# Replacements in a minibinder against the Acinetobacter DsrH like protein

The target is the DsrH like protein from Acinetobacter.

Target sequence: MKTSTLFLVQASYACTPHTFSKLLKMAAADDQVVLMGDAAMHAANPVIKHFSCAILAAEQALIPAGFISDHLTVLDYAQFADLCLQHSRVVTLK

Starting binder sequence: SKFTDEDDQKLADAISDFKKFLNGEVSEEEVTNSLRSFIANVASSGGDLELAISIALSILKMVKKAKN

The predicted pose of the binder on its target:
């Protein structure tokens, strides 16, 4: 079990850049991030390269090809669930 | 509703596996697998994922404390 934090970014599209600014200050180097819901539409934001960052395959499928950073790890639902269970702490940022 | 009927069934299955684990009938891996199925189903159904994760991690912590 990992002692790092898993952050689930579920903020609105408009608020997600503010959430990224908070993560730059509060996230440790070994913390992990998943972009979910409306926040997944920020998949091309260069700030993502500062994090170990992932997106769900089902949400990636809704994003035009040119708008997804190659830094992102793509997870299916089973892989996402496993990632959640690997962490002792999961924090949702809405 | 916070969970669909299928979400509720996956949770019931995970709780059943946890009870079997306490009785020595199944392994920690089997409890973890049913918890994984529960979270995956909630994520796919659009259910209350924050609640699902909180419940699952609470169960997993009890599993790890029960090991001797």
């Amino acid at each position: 079990m990992k002692t790092s934090t898993l952050f689930l970014v579920q903020a609105s599209y408009a608020c997600t850049p503010h959430t990224f600014s908070k993560l730059l200050k509060m996230a440790a180097a070994d913390d992990q991030v998943v972009l979910m819901g409306d926040a997944a539409m920020h998949a091309a934001n260069p700030v993502i390269k500062h994090f170990s960052c992932a997106i769900l395959a089902a949400e990636q499928a809704l994003i035009p090809a040119g708008f997804i950073s190659d830094h992102l790890t793509v997870l299916d639902y089973a892989q996402f669930a496993d990632l959640c269970l690997q962490h002792s702490r999961v924090v949702t940022l809405k | 509703s916070k969970f669909t009927d299928e979400d509720d069934q996956k949770l019931a299955d995970a709780i059943s596996d946890f009870k079997k684990f306490l009785n020595g009938e199944v392994s920690e891996e089997e409890v973890t697998n049913s918890l994984r199925s529960f979270i995956a189903n909630v994520a796919s159904s659009g259910g209350d994922l924050e609640l699902a994760i909180s419940i699952a991690l609470s169960i997993l912590k009890m599993v790890k404390k029960a090991k001797n």

Every structure and every effect on binding here is a computational prediction, with nothing measured.

## A to G at position 40

Binder A40, in helix 2, rests against target Y77. Is the glycine mutant predicted to bind more strongly?

Result: No, it is predicted to bind more weakly, so the starting sequence remains the working design. G40 only grazes target Y77 and A81, and contacts with target L85 and M1 are lost elsewhere. Alanine's methyl group probably supports both the packing and the helix.

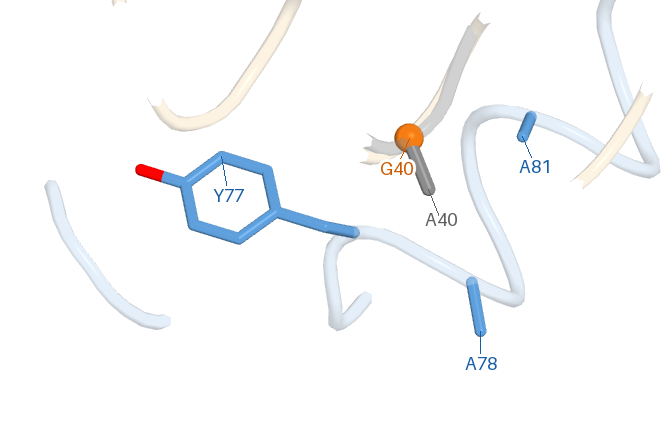
A to G at position 40 near target Y77, A78 and A81, with the old side chain gray, the new one orange and target residues blue. The close-ups each come from a single predicted structure, whose polar contacts are dashed; only those that persist from model to model count as bonds in the text.

## A to W at position 43

Binder A43, in helix 2, sits against target Y77 and F80. Does binding get worse or better with tryptophan?

Result: Much worse, by prediction. The mutant cannot be placed reliably on the target, perhaps because the double ring is too large for this site.

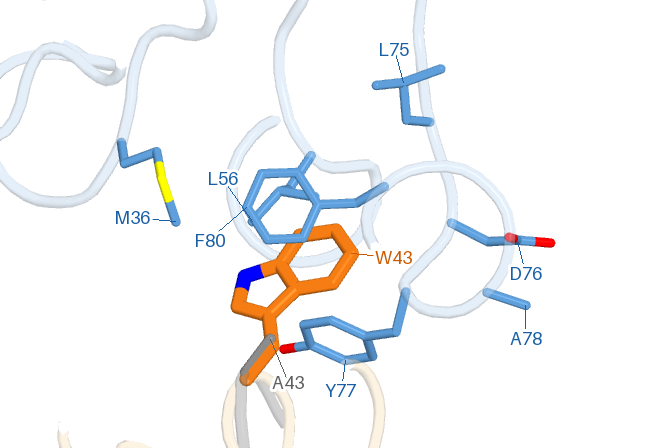
A to W at position 43, overlaid on the earlier design's pose, near target M36, L56, Y77 and F80.

## G to S at position 47

Binder G47 lies in a loop and makes no lasting target contact. What does serine do to binding?

Result: It strengthens predicted binding, and S47 joins the working design. Serine makes no lasting contact either, so contacts do not explain the gain. It may steady the loop.

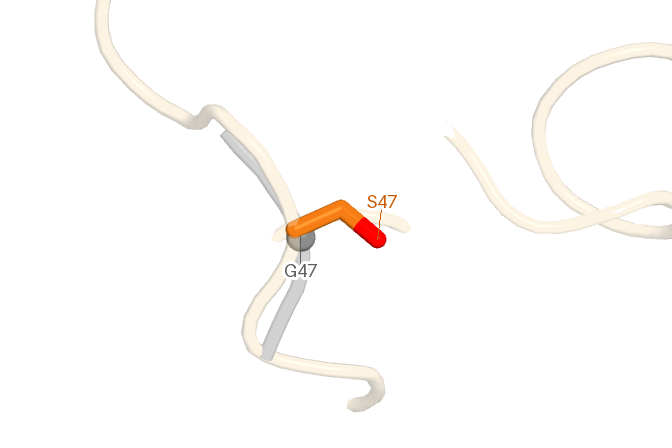
G to S at position 47, with no target residue near enough to draw.

## E to R at position 50

Binder E50, in helix 3, brushes target T92 and K94. Would arginine be a gain or a loss for binding?

Result: A large predicted loss. R50 brushes only T92, binder I39 trades target L85 for C84, and binder L60 and K64 lose their packing against target M1. A positive charge near target K94 may turn attraction into repulsion.

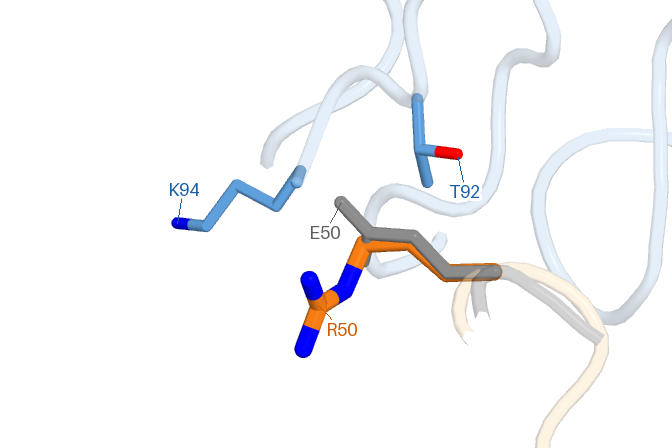
E to R at position 50, beside target T92 and K94.

## S to V at position 44

Binder S44, in helix 2, leans on target Y77. What happens to binding if we go with valine?

Result: Predicted binding gets much weaker. V44 still meets Y77, but binder I39 and L60 lose their packing against target L85 and M1, respectively. The branched side chain may shift how the helix sits.

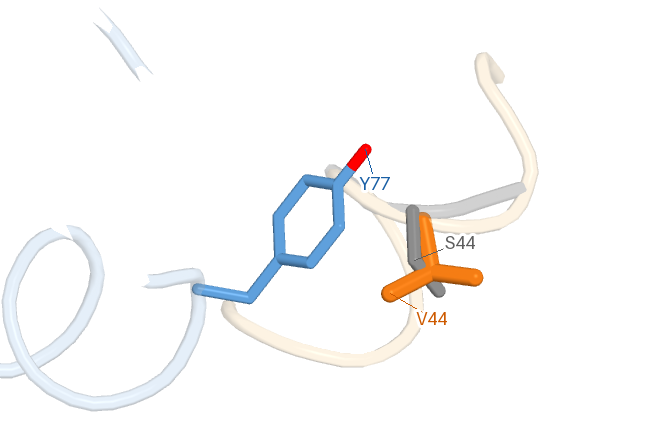
S to V at position 44, beside target Y77.

## K to Y at position 61

Binder K61, in helix 3, just reaches target S88. Is the tyrosine mutant predicted to bind more strongly?

Result: No, it appears weaker in the prediction. Y61 finds no consistent partner, and binder I39 loses its packing against target L85. Flexible lysine may suit this polar target loop better than a rigid ring does.

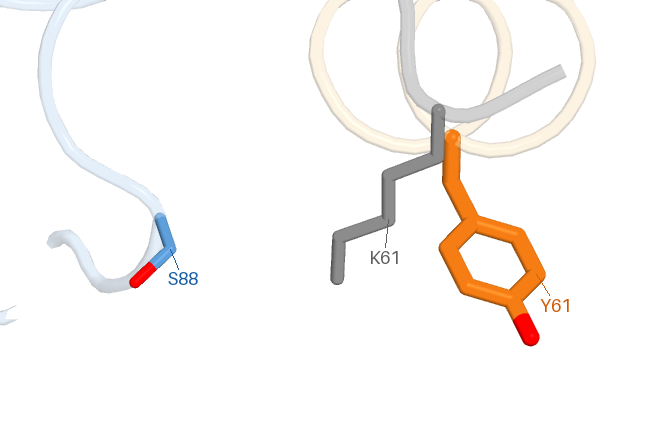
K to Y at position 61, beside target S88.

## A to Y at position 56

Binder A56, in helix 3, lightly touches target L85. Can you tell me whether binding gets worse or better with tyrosine?

Result: Far worse, the prediction says. No reliable bound arrangement emerges, which suggests there is too little room for a ring here.

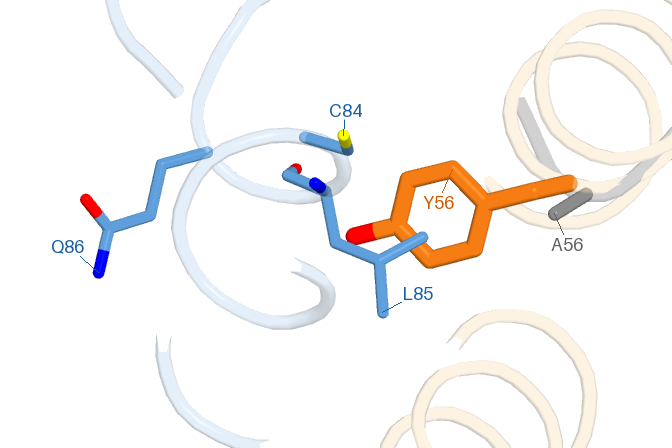
A to Y at position 56, overlaid on the earlier design's pose, near target C84, L85 and Q86.

## A to M at position 43

Binder A43 offers only a methyl group to target Y77 and F80. What does the longer, flexible methionine do to binding?

Result: It sharply weakens predicted binding. M43 keeps both partners and adds target M36, so lost contacts are not the explanation. Fitting the longer chain may cost more than the added contact returns.

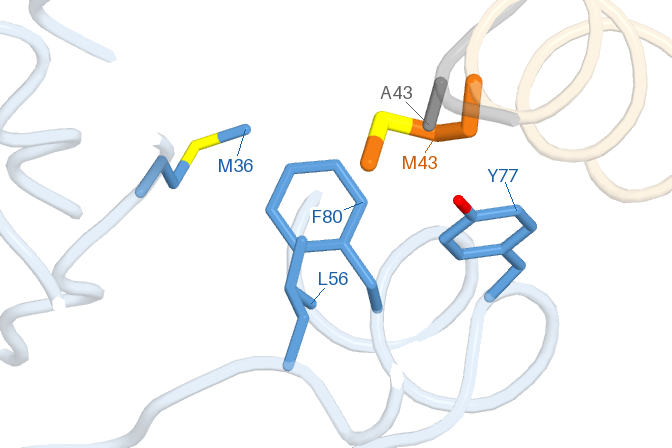
A to M at position 43, among target M36, L56, Y77 and F80.

## K to R at position 64

Binder K64, in helix 3, lies against target M1. Would arginine be a gain or a loss?

Result: Neither one, as computed, and the working design keeps lysine. R64 also lies against M1, though binder I39 loses its packing with target L85 and binder L60 with M1. The two long, positive side chains seem to do similar work.

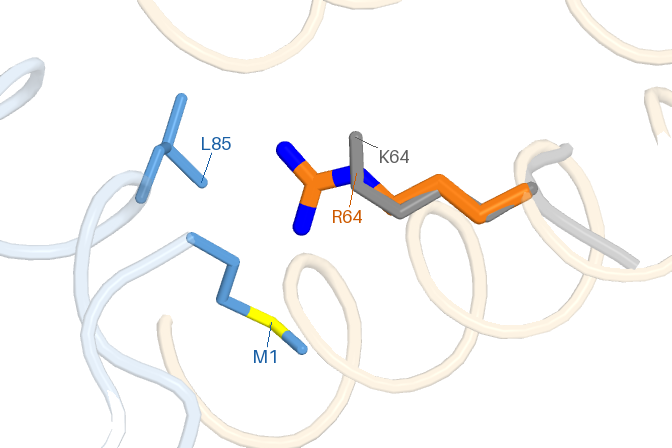
K to R at position 64, near target M1 and L85.

## E to F at position 50

Binder E50 makes glancing contact with target T92 and K94. What happens if we go with phenylalanine?

Result: Predicted binding gets much weaker. F50 grazes only T92, and binder I39 loses its packing against target L85. Both phenylalanine and arginine remove the negative charge, suggesting that attraction to target K94 matters even without close packing.

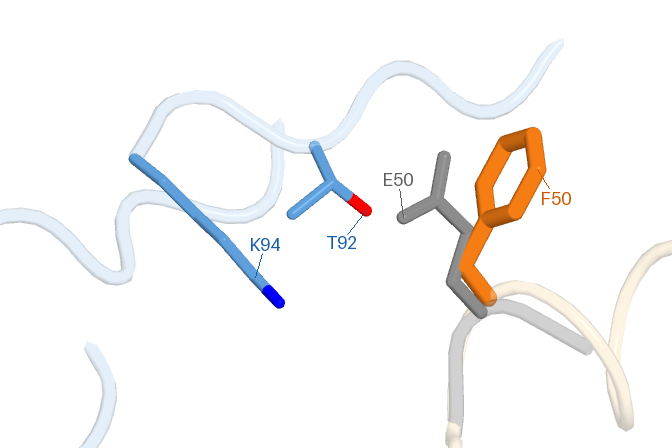
E to F at position 50, beside target T92 and K94.

## A to I at position 43

Binder A43 nestles against target Y77 and F80. Is the isoleucine mutant predicted to bind more strongly?

Result: No, its predicted binding is weaker. I43 keeps Y77 but exchanges F80 for target L56. Its branched bulk probably cannot settle where alanine does.

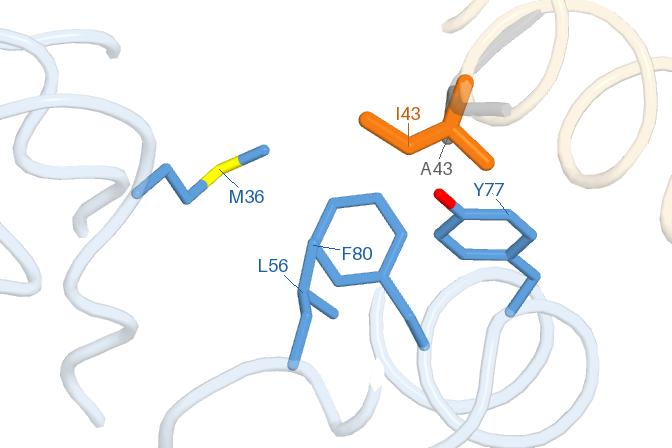
A to I at position 43, among target M36, L56, Y77 and F80.

## L to K at position 60

Binder L60, in helix 3, makes nonpolar contact with target M1 and L85. Does binding get worse or better with lysine?

Result: Better, by prediction, and K60 enters the working design. It keeps both contacts and adds a hydrogen bond to the backbone of target L85. Its carbon chain plausibly stands in for leucine while its amino group reaches a carbonyl oxygen.

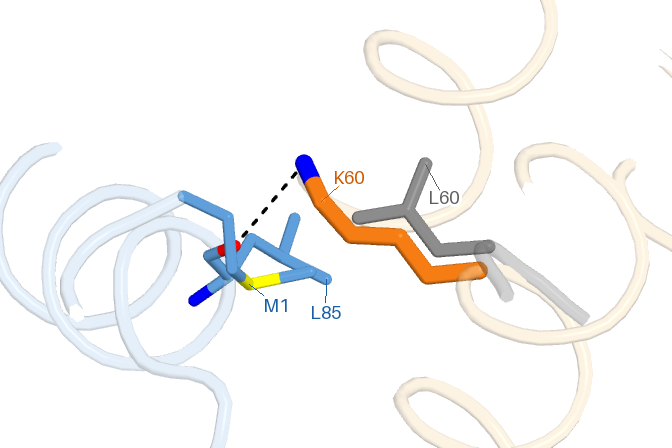
L to K at position 60, beside target M1 and L85.

## A to P at position 43

Binder A43 still meets target Y77 and F80 in the new working design. What does proline do to binding?

Result: It weakens predicted binding. P43 retains both partners, but binder I39 loses its packing against target L85. Like the other replacements here, proline is bulkier than alanine, and it may also distort the helix.

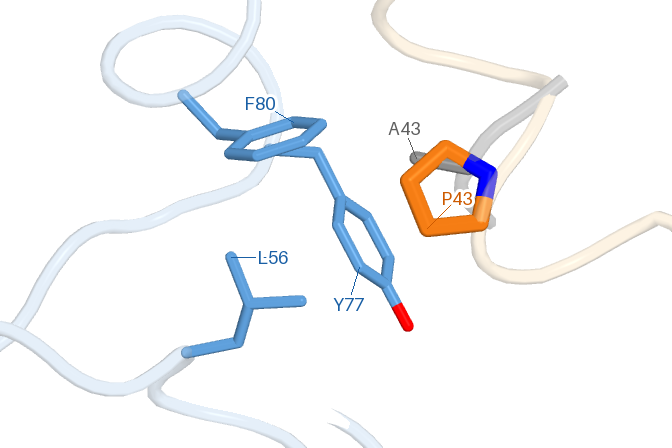
A to P at position 43, among target L56, Y77 and F80.

## K to E at position 60

Binder K60 touches target M1 and L85 and donates a hydrogen bond to the L85 backbone. Would glutamate be a gain or a loss?

Result: A large computed loss. E60 keeps only M1. Glutamate cannot donate that hydrogen bond, and its negative charge is probably unwelcome near the carbonyl oxygens at the end of the target helix.

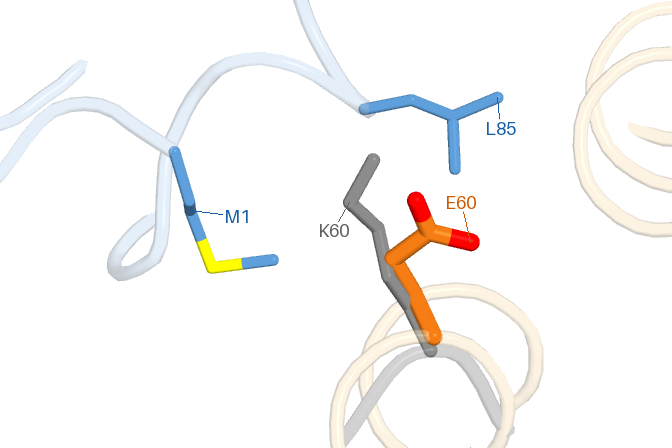
K to E at position 60, beside target M1 and L85.

## K to L at position 64

In the present working design, binder K64 only skims target M1. What happens if we go with leucine?

Result: Predicted binding improves, and L64 is carried forward. It settles against M1, while binder K61 gains packing with target M1 and S88 and a hydrogen bond to the S88 backbone. Binder K60 loses its hydrogen bond to target L85. Nonpolar leucine probably suits methionine better than lysine or arginine does.

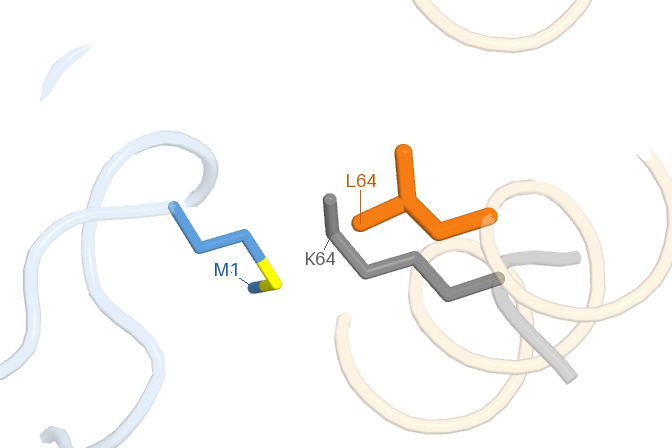
K to L at position 64, beside target M1.

## T to M at position 32

Binder T32, in helix 2, has slight contact with target L85. Is the methionine mutant predicted to bind more strongly?

Result: No, it is expected to bind more weakly. M32 still only grazes L85. Binder R36 gains packing with L85 and binder K60 regains its hydrogen bond, but binder K61 loses its hold on target M1 and S88. That exchange may be unfavorable.

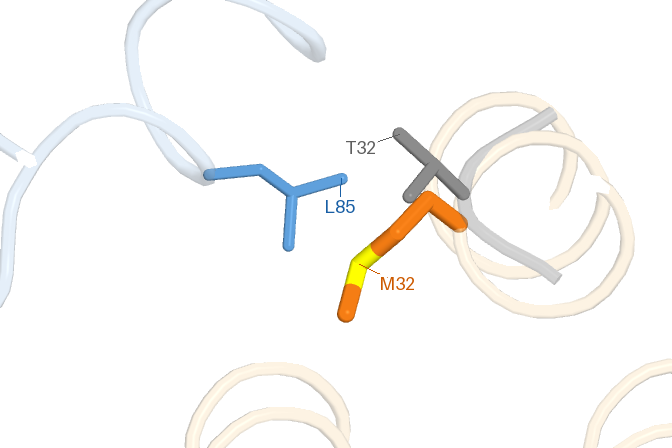
T to M at position 32, beside target L85.

## S to D at position 44

Binder S44 sits against the ring of target Y77. Can you tell me whether binding gets worse or better with aspartate?

Result: Worse, as modelled. D44 keeps the same contact, leaving the cause unclear. Taken with valine, it suggests a preference for a small side chain here.

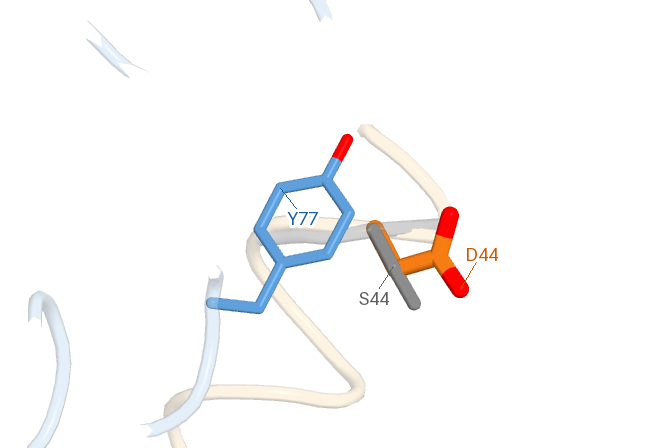
S to D at position 44, beside target Y77.

## L to P at position 35

Binder L35, in helix 2, presses against target L85. What does proline do to binding?

Result: It weakens predicted binding. P35 scarcely reaches L85, although binder I39 gains target F80 and C84 and binder K60 recovers its hydrogen bond. Lost leucine packing and a strained helix probably outweigh those additions.

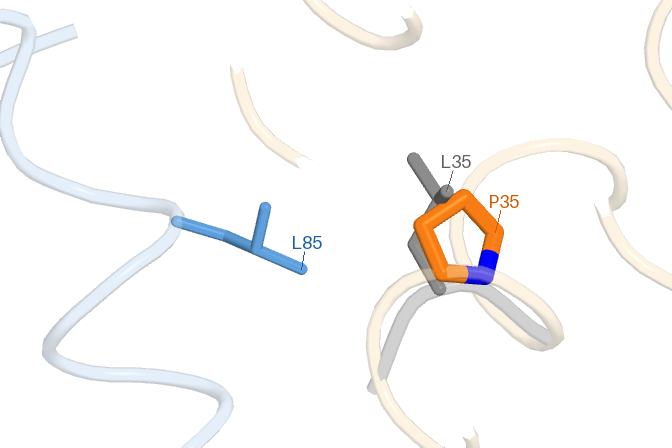
L to P at position 35, beside target L85.

## The final design and what this target wants

The best design carries G to S at position 47, L to K at position 60 and K to L at position 64. It is predicted to bind far better than the start, with a confidently modelled interface.

Final binder sequence: SKFTDEDDQKLADAISDFKKFLNGEVSEEEVTNSLRSFIANVASSGSDLELAISIALSIKKMVLKAKN

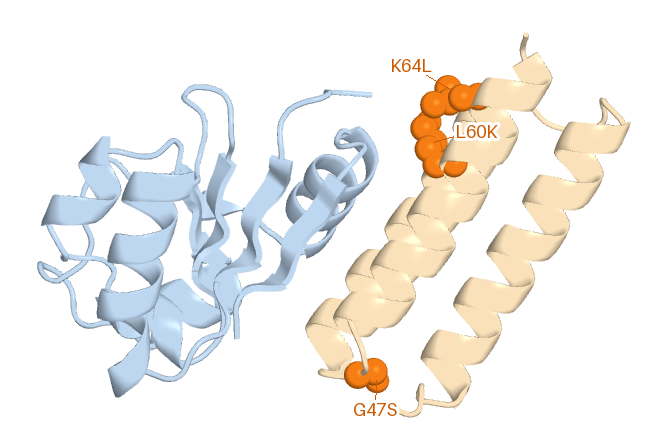
The final complex, with the target pale blue, the binder pale orange and side chains that differ from the start as orange spheres.

The predictions favor a nonpolar core. Binder L35, I39, L49, I53 and L57 cover target M36, F80, A81, C84, L85 and V90, while binder R36 forms a salt bridge with target D82. Of these binder positions only 35 is varied, so the case for the others rests on modelled contacts.

Against target Y77 and F80, the predictions favor small side chains: binder A40, A43 and S44. Around the core they favor glutamate at binder position 50 near target K94, lysines at 60 and 61 within reach of the target backbone, and leucine at 64 against target M1. Serine at binder position 47 helps without any lasting contact.

In the binder, the predictions argue against extra bulk at 43, 44 or 56, glycine at 40, proline at 35 or 43, methionine at 32, tyrosine at 61, removing the negative charge at 50, and introducing one at 60.